The site on Akkermansia amidophosphoribosyltransferase posed a mixed chemical problem: a binder had to negotiate an arginine-rich surface interrupted by aliphatic and aromatic side chains. Covering such a surface can bury hydrophobic groups, but it also costs the charged ones some of their water. All structures and binding effects described here were computed, not measured.

The target sequence was: MPDMLGTVFREWLSWVYPFICELCGRGGLDVCHVCPECRERFLPVEPPCCAVCGEPAEGSFIQSGLCRRCAEAAPSFEEARAAYVNEGALRDLLLAFKYAGAVHLSGTFAGMMADAVRGNPHWFGGKKRLLVPVPMHRRKLVRRGYNQAQELAVLLGRELGWPCAGVLKRLPDRLPQASLAREQRLRHARKIYAADEQRIKRHPVAGRDVLLVDDVFTTGATADACAHLLLRAGAASVCVFTLARTHHAWHG

The starting minibinder, 92 residues long, was: MEEELREIVSVMFQIGAPGVSSEERDELEEEAAELLEDVQDSYNLNMMEVQERVLRVAEEIYGESPKFRDNVDEIARNYAKFFFVVLMKFLN

In silico complex, binder last:
């Protein structure tokens, strides 16, 4: 049972001990678990970026500000942005958040995401949006204790004064996505997510501008599938926001 | 909200009952997770806030019962470890 005992212990410690930087150990923080100096080590996603998927340009641009993939086949979402590149110290914290139960980081991450939105008022059409988290499989929820995307969406919504609703669900997986080619992964992703009809009755998405929230943007397959479902449920628009994204140039 | 929280507490005690098979436990754990997620969504709470409310309801229903004391460790062991930490905080 790797990391379950560590998860409980770290959660208990965050209640007993004051805010201390998770990277350098500096005390005296009052609202976060990453000090300003360590936060400067995180690598912001730098423009210019694809206008749709947010992929950073690497010395070559296509016409109209799109990467080749988005120019050839537009995803269902209008705009995806990530605040940071998923590498270095931030990658280590995100792994702890995802797999080691470091749920106490959720407030710090949500604050970082809120700062990014405030610093980029043109993102997402400059509109207040309904925050919708990417769902997690319930067996993973039991094992981990929380859905990272849900924690971020709830707390980001509090930071911005935006509403939040968990209106999507993930169906059981029959095939691992890693065994599929990229095009097959995109089709497979559309089969494993569904609208949660009961939650949509409580939180209608029809006519709403939606911001889909997740912790990390990789291929965009999850974001595309979730955006597709939200548009079919009547959402007026769907954008995507994540704390971090993978860096395609270094991974191939 | 209180009715949903009472259902969560009920499922948690069922998970701890003697003679529960591993298959039954998996199904009950998935049910508990679904109920927790529903409360979280319906009331716009983070999971720590949900767990604190579940703890208060569990103490209200079972706090004076020997059955509650007999099952507390099993509940904590069979759910996310966070529940045990939160439970100990409110019982002290």
């Amino acid at each position: 049972m790797p990391d379950m005992l560590g998860t409980v212990f770290r959660e208990w410690l965050s209640w007993v001990y004051p805010f201390i930087c998770e990277l350098c150990g500096r005390g005296g923080l009052d609202v976060c678990h990453v000090c300003p100096e360590c936060r400067e080590r995180f690598l912001p996603v730098e423009p210019p970026c694809c206008a749709v998927c947010g992929e950073p340009a690497e010395g070559s641009f296509i016409q109209s500000g799109l990467c080749r993939r988005c120019a050839e086949a537009a995803p269902s979402f209008e705009e995806a942005r990530a605040a940071y590149v998923n590498e270095g110290a931030l990658r280590d914290l995100l792994l702890a958040f995802k797999y080691a139960g470091a749920v106490h980081l959720s407030g710090t991450f949500a604050g970082m995401m809120a700062d990014a939105v405030r610093g980029n008022p043109h993102w997402f059409g400059g509109k207040k949006r309904l925050l919708v988290p990417v769902p997690m499989h319930r067996r993973k929820l039991v094992r981990r204790g929380y859905n990272q995307a849900q924690e971020l969406a709830v707390l980001l919504g509090r930071e911005l004064g935006w509403p939040c609703a968990g209106v999507l669900k993930r169906l059981p997986d029959r095939l691992p996505q890693a065994s599929l080619a990229r095009e097959q992964r995109l089709r497979h992703a559309r089969k494993i997510y569904a609208a949660d009809e009961q939650r949509i009755k409580r939180h209608p998405v029809a006519g709403r501008d939606v911001l889909l929230v997740d912790d990390v943007f990789t291929t965009g397959a999850t974001a595309d599938a979730c955006a597709h479902l939200l548009l079919r449920a009547g959402a007026a628009s769907v954008c995507v926001f994540t704390l971090a994204r993978t860096h395609h140039a270094w991974h191939g | 909200m209180e009715e949903e929280l009472r259902e969560i507490v009920s499922v948690m005690f069922q998970i701890g009952a003697p003679g529960v098979s591993s298959e039954e436990r998996d199904e009950l754990e998935e049910e508990a997770a679904e109920l927790l997620e529903d409360v979280q969504d319906s009331y716009n709470l983070n999971m720590m806030e949900v767990q604190e409310r579940v703890l208060r309801v569990a103490e209200e229903i079972y706090g004076e019962s020997p059955k509650f004391r007999d099952n507390v460790d099993e509940i904590a062991r069979n759910y996310a470890k966070f529940f045990f930490v939160v439970l100990m905080k409110f019982l002290n």

In the starting model, the binder's helix 2 set acidic side chains against target R138, R139, R199 and R202, while the following loop and helix 3 reached target Y146, E151 and R158. A script chose each round's edits and applied them to the template, meaning the best design so far.

## Round 1: E30Y, Q40L, L45D, F82Y

On helix 2, E30 formed a salt bridge with target R139, and Q40 hydrogen-bonded to target E151. In the loops, L45 grazed target V154 and R158, while F82 had no stable partner. Carrying all four edits, the binder was impaired in predicted binding, and the template stayed.

The variant could not be placed reliably. Losing polar partners may have hurt, but no single edit could be blamed.

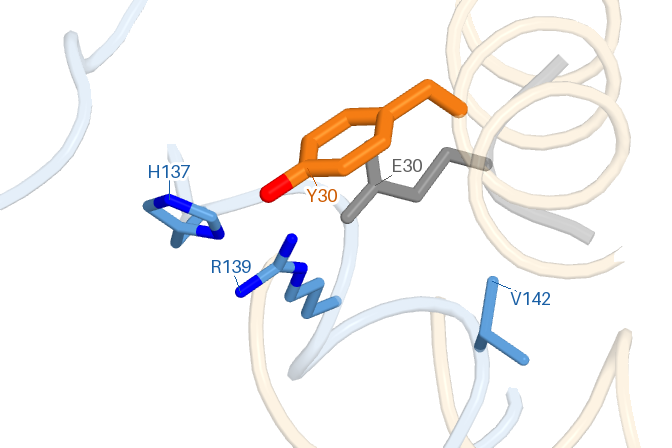
E30Y is overlaid on the template's pose near target H137, R139 and V142, with the old side chain gray, the new one orange and target residues blue. Throughout, dashed lines are the polar contacts of just the one model drawn; the text counts only contacts that most of the models share.

## Round 2: E34R

E34, on helix 2, rested against target R138. Modeling suggested that, upon E34R, the binder roughly retained its affinity, and the edit was not kept.

Arginine lay against the same residue. The glutamate had no salt bridge in this pose, which may explain why reversing its charge mattered little.

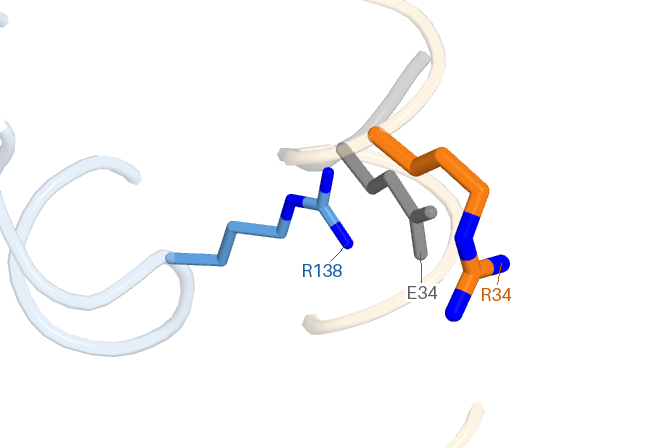
E34R is shown beside target R138.

## Round 3: L45V

Loop residue L45 only brushed target V154 and R158. With L45V, predicted binding deteriorated versus the template, so leucine stayed.

No dependable pose emerged, and leucine's faint contacts did not explain the loss. A shorter, beta-branched side chain might have disturbed the loop itself.

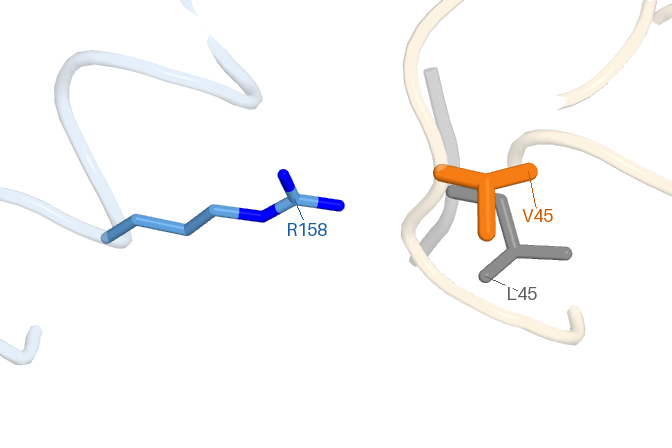
L45V is shown near target R158.

## Round 4: A33G

A33 pressed its methyl group from helix 2 against target V142. Against the template, the A33G variant won on predicted affinity by a wide margin and replaced it.

Glycine only skimmed target R138, L141 and V142, but the pose shifted. Binder D26 and E29 gained contact with target R139, and D26 paired with target R143, while binder E30 lost its salt bridge. Glycine usually costs helix stability, so removing the methyl probably allowed a fit that more than repaid that cost.

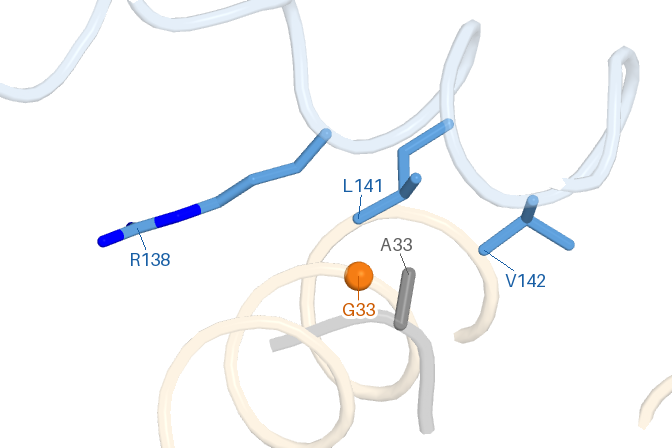
A33G is shown with target R138, L141 and V142.

## Round 5: N46R

N46, in the loop before helix 3, lightly touched target E151, V154, L155 and R158. The binder bearing N46R was predicted to engage the target less tightly than the template did, and was dropped.

Arginine did form a salt bridge with target E151 and lean on L155, while binder E29 lost contact with target R143. The new ion pair may not have compensated for placing a bulky cation near target R158.

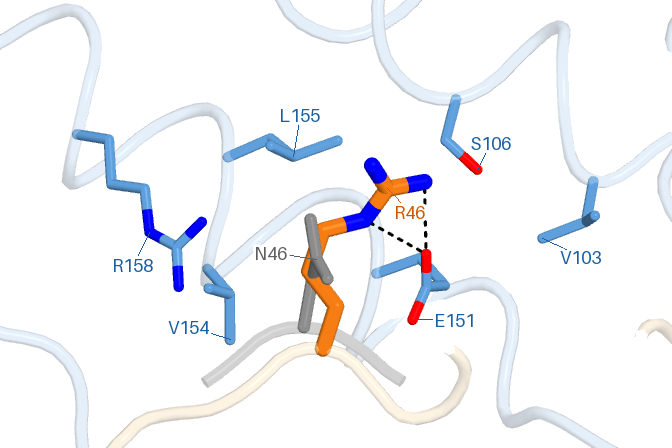
N46R is shown among target E151, V154, L155 and R158.

## Round 6: N46S

The same asparagine, with its light contacts around target E151, next became serine. Carrying N46S, the binder was greatly improved in predicted binding and became the template.

Serine itself made only glancing contacts. Elsewhere, binder A80 met target V103 and Y146, and binder V85 met target R143, although binder E37 left target L141. Taken with the arginine result, this suggested that a small side chain here let the surrounding interface settle.

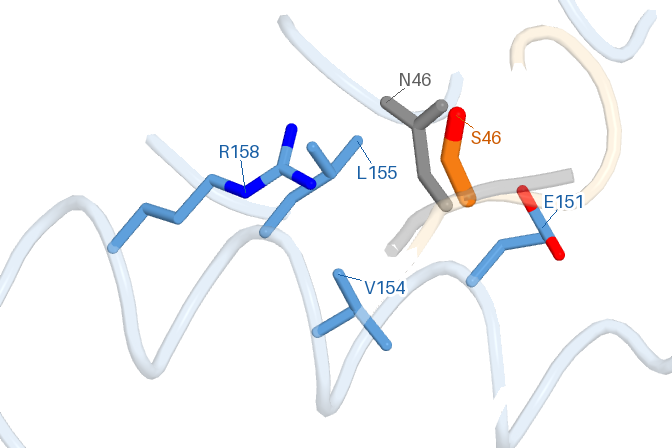
N46S is shown among target E151, V154, L155 and R158.

## Round 7: M48Y

M48, on helix 3, lay against target V103. Modeling suggested that, upon M48Y, the binder lost a great deal of affinity, so methionine stayed.

Tyrosine contacted target L13 instead. Its rigid ring and polar hydroxyl probably suited this hydrophobic spot less well than a flexible methionine.

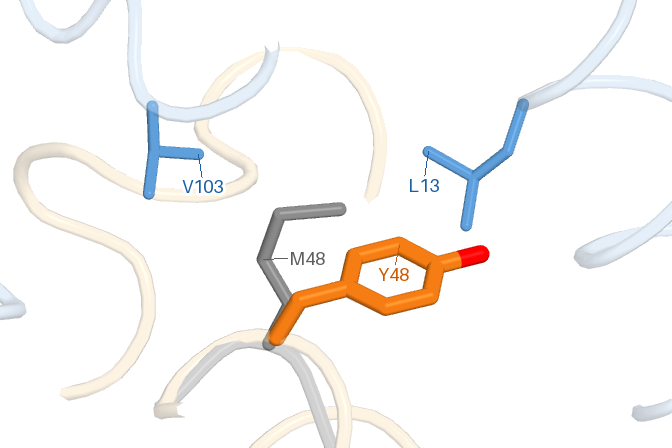
M48Y is shown with target L13 and V103.

## Round 8: A32L, A80G

A32 on helix 2 just reached target V142, and loop residue A80 sat against target V103 and Y146. With A32L and A80G, predicted binding improved over the template, and both were carried forward.

Leucine made fuller contact with target V142. Glycine made less contact than alanine had, but neighboring binder Y79 gained a backbone hydrogen bond to target Y17. Added hydrophobic burial, a freer loop or both could have been responsible.

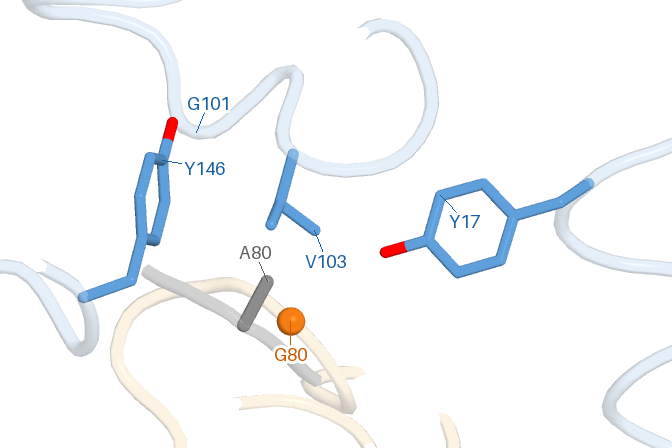
A80G is shown with target Y17, G101, V103 and Y146.

## Round 9: E34P

By now, E34 made a salt bridge with target R138 as well as resting on it. Against the template, the E34P variant lost heavily on predicted affinity and was discarded.

Proline still touched target R138 and showed a backbone hydrogen bond to R199, but the salt bridges to R138 from binder positions 34 and 37 were gone. Since arginine had been tolerated earlier, proline's distortion of helix 2 likely mattered beyond the lost charge.

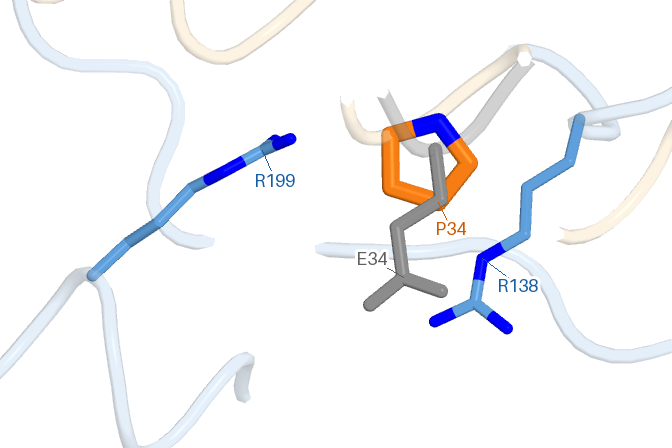
E34P is shown with target R138 and R199.

## Round 10: R77F

R77, on helix 4, grazed target W12. The binder bearing R77F was predicted to engage the target about as tightly as the template did, and was not adopted.

Phenylalanine found no lasting partner, though binder K81 gained a hydrogen bond to the backbone of target Y99. Position 77 seemed too peripheral for aromatic stacking.

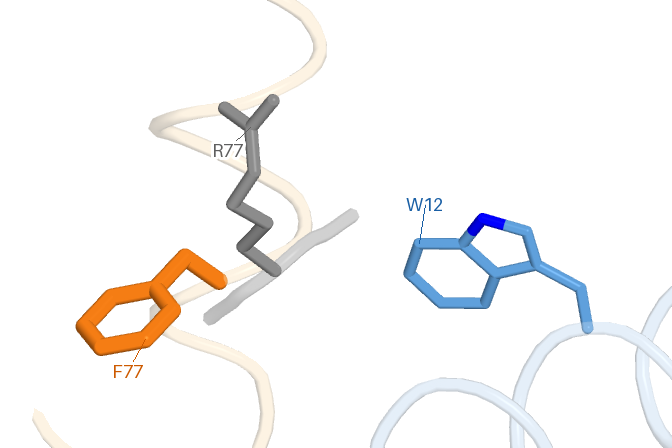
R77F is shown near target W12.

## Round 11: E52R

E52, on helix 3, leaned on target F9. Carrying E52R, the binder was essentially unchanged in predicted binding, and the template stood.

Arginine gave up that contact, while binder E29 gained a salt bridge with target R139. Either the original contact was worth little or the changes offset each other.

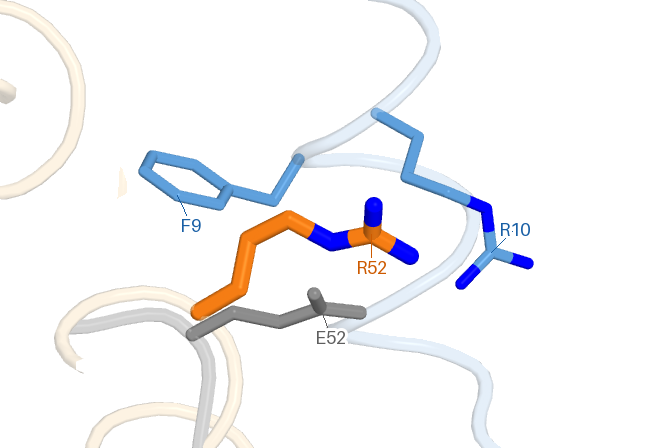
E52R is shown near target F9 and R10.

## Round 12: S42K, V72L, A76R, F82E

S42 on helix 2 brushed target R202. On helix 4, V72 grazed target L5 and A76 rested on target W12, while loop residue F82 skimmed target R143 and R144. Modeling suggested that, upon these four edits, the binder gained affinity, and all entered the template.

K42 lay along target R202, R76 kept the contact with target W12, and L72 had no stable partner. E82 remained at the edge of the target arginines, where its charge may have helped. Binder M48 and R56 also gained contact with target F9 and L5, respectively. The credit could not be assigned to any one edit.

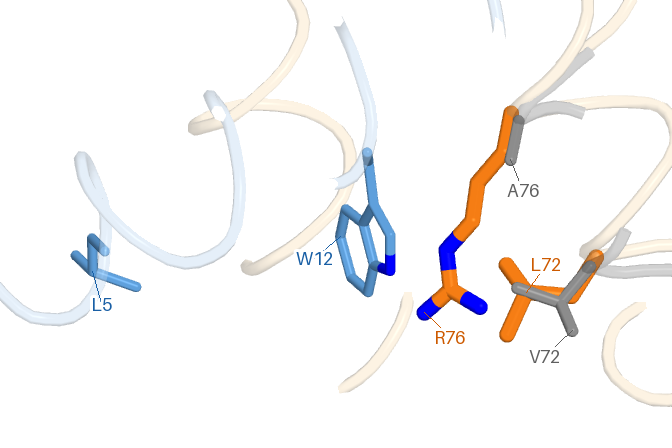
A76R and V72L are shown with target L5 and W12.

## Round 13: R77G, Y79Q

R77 now had no regular partner, but loop residue Y79 contacted target F9 and W12 and made a backbone hydrogen bond to target Y17. With R77G and Y79Q, predicted binding held about steady versus the template, and neither was kept.

Neither new residue engaged the target, and binder M47 and M48 lost hydrophobic contacts too. The contacts did not explain why this cost so little.

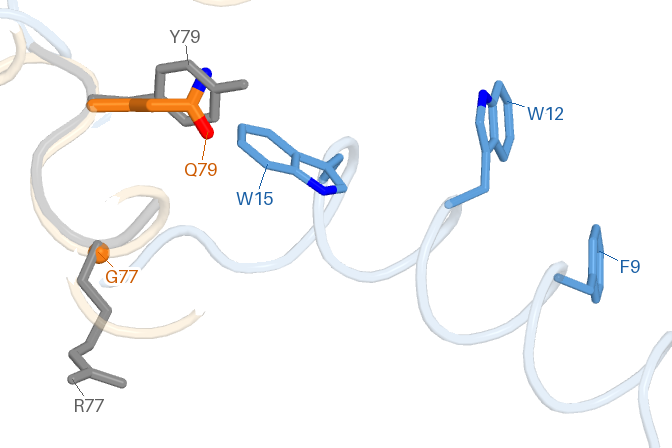
Y79Q and R77G are shown with target F9, W12 and W15.

## Round 14: E52W

E52 still rested on target F9. Against the template, the E52W variant roughly tied on predicted affinity, so glutamate stayed.

Tryptophan spread across target V8, F9 and W12, but binder R56, R76 and K81 lost contacts with target L5, W12 and Y17, respectively. The ring may simply have traded one set of interactions for another at a tolerant position.

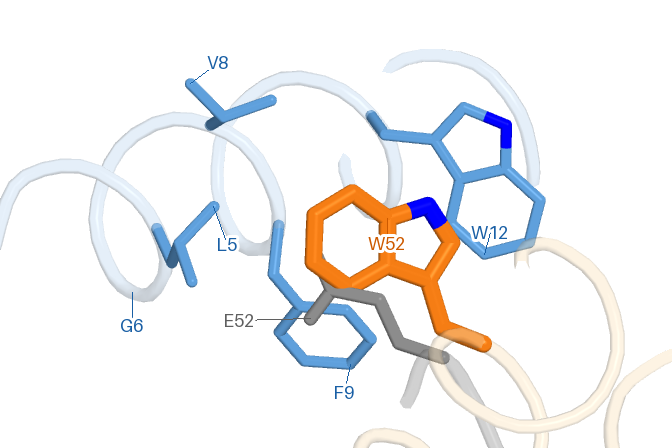
E52W is shown with target L5, V8, F9 and W12.

## Round 15: G33A, E49K, G80S, K81W

G33 skimmed target R138, L141 and V142, and E49 on helix 3 paired with target R158. In the loop, G80 grazed target G101, V103 and Y146, and K81 contacted target Y17 and G101. The binder bearing all four edits was predicted to engage the target far less tightly than the template did, and was rejected.

A33 met target R138, S80 met target V103, and W81 covered a broad patch including target Y99 and Y146, but K49 had no partner. Round 4 made the restored methyl a suspect, as was the broken salt bridge, though neither was isolated here.

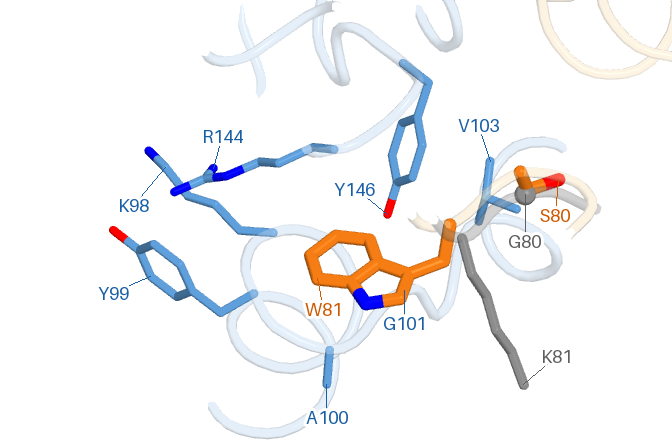
K81W and G80S are shown with target Y99, G101, V103, R144 and Y146.

## Round 16: E37D, F84L

E37 on helix 2 bridged target R138 and R199 and touched L141, while F84 on helix 5 covered target G145. Carrying E37D and F84L, the binder was impaired in predicted binding, and the template stayed.

Aspartate kept only the salt bridge to target R199, and leucine contacted target V142 instead. Aspartate was plausibly too short to serve both arginines, although losing the aromatic ring could also have contributed.

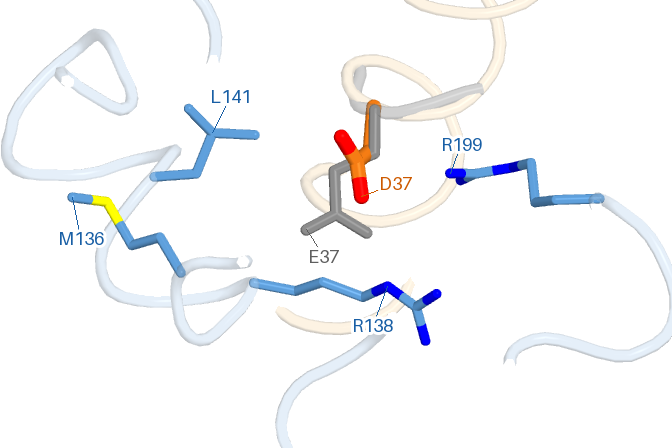
E37D is shown with target M136, R138, L141 and R199.

## Round 17: R25L, E34R, D38N, S46D

On helix 2, R25 had no stable partner, E34 paired with target R138, and D38 paired with target R199 and R202. Loop residue S46 brushed target E151, V154 and R158. Modeling suggested that, upon these edits, the binder lost much of its affinity, and none was kept.

The pose was too uncertain to read contacts from. Removing acids that faced arginines while adding one near target E151 was a plausible cause, though E34R alone had been neutral in the starting design.

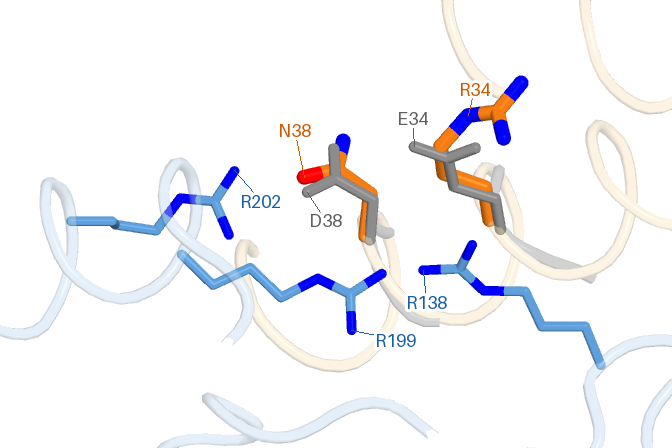
E34R and D38N are overlaid on the template's pose near target R138, R199 and R202.

## The resulting design

The best design was the template from round 12, with far better predicted binding than the start. It carried A32L, A33G, S42K, N46S, V72L, A76R, A80G and F82E.

Its sequence was: MEEELREIVSVMFQIGAPGVSSEERDELEEELGELLEDVQDKYNLSMMEVQERVLRVAEEIYGESPKFRDNLDEIRRNYGKEFFVVLMKFLN

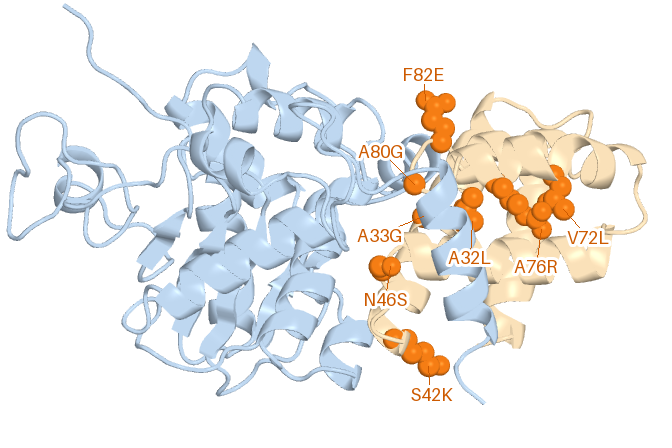
The final complex shows the target in pale blue and the binder in pale orange, with side chains that differ from the start as orange spheres.

Overall, the predictions favored an acidic face on helix 2, with binder D26, E29, E34, E37, D38 and D41 meeting the target's arginines, and possibly needing glutamate's reach at 37. Binder Q40 and E49 extended this polar network to target E151 and R158. Hydrophobic contact came from binder L32 on target V142, M47 on target L141 and Y146, and a flexible M48 among target F9, L13 and V103.

The clearest predicted gains came from smaller side chains, glycine at binder position 33 and serine at 46, which hardly touched the target themselves. Positions 52 and 77 tolerated very different residues without benefit. The predictions argued against proline at 34, valine at 45, arginine at 46 and tyrosine at 48 and, less certainly because those edits came in groups, against stripping the acids that faced the target's arginines.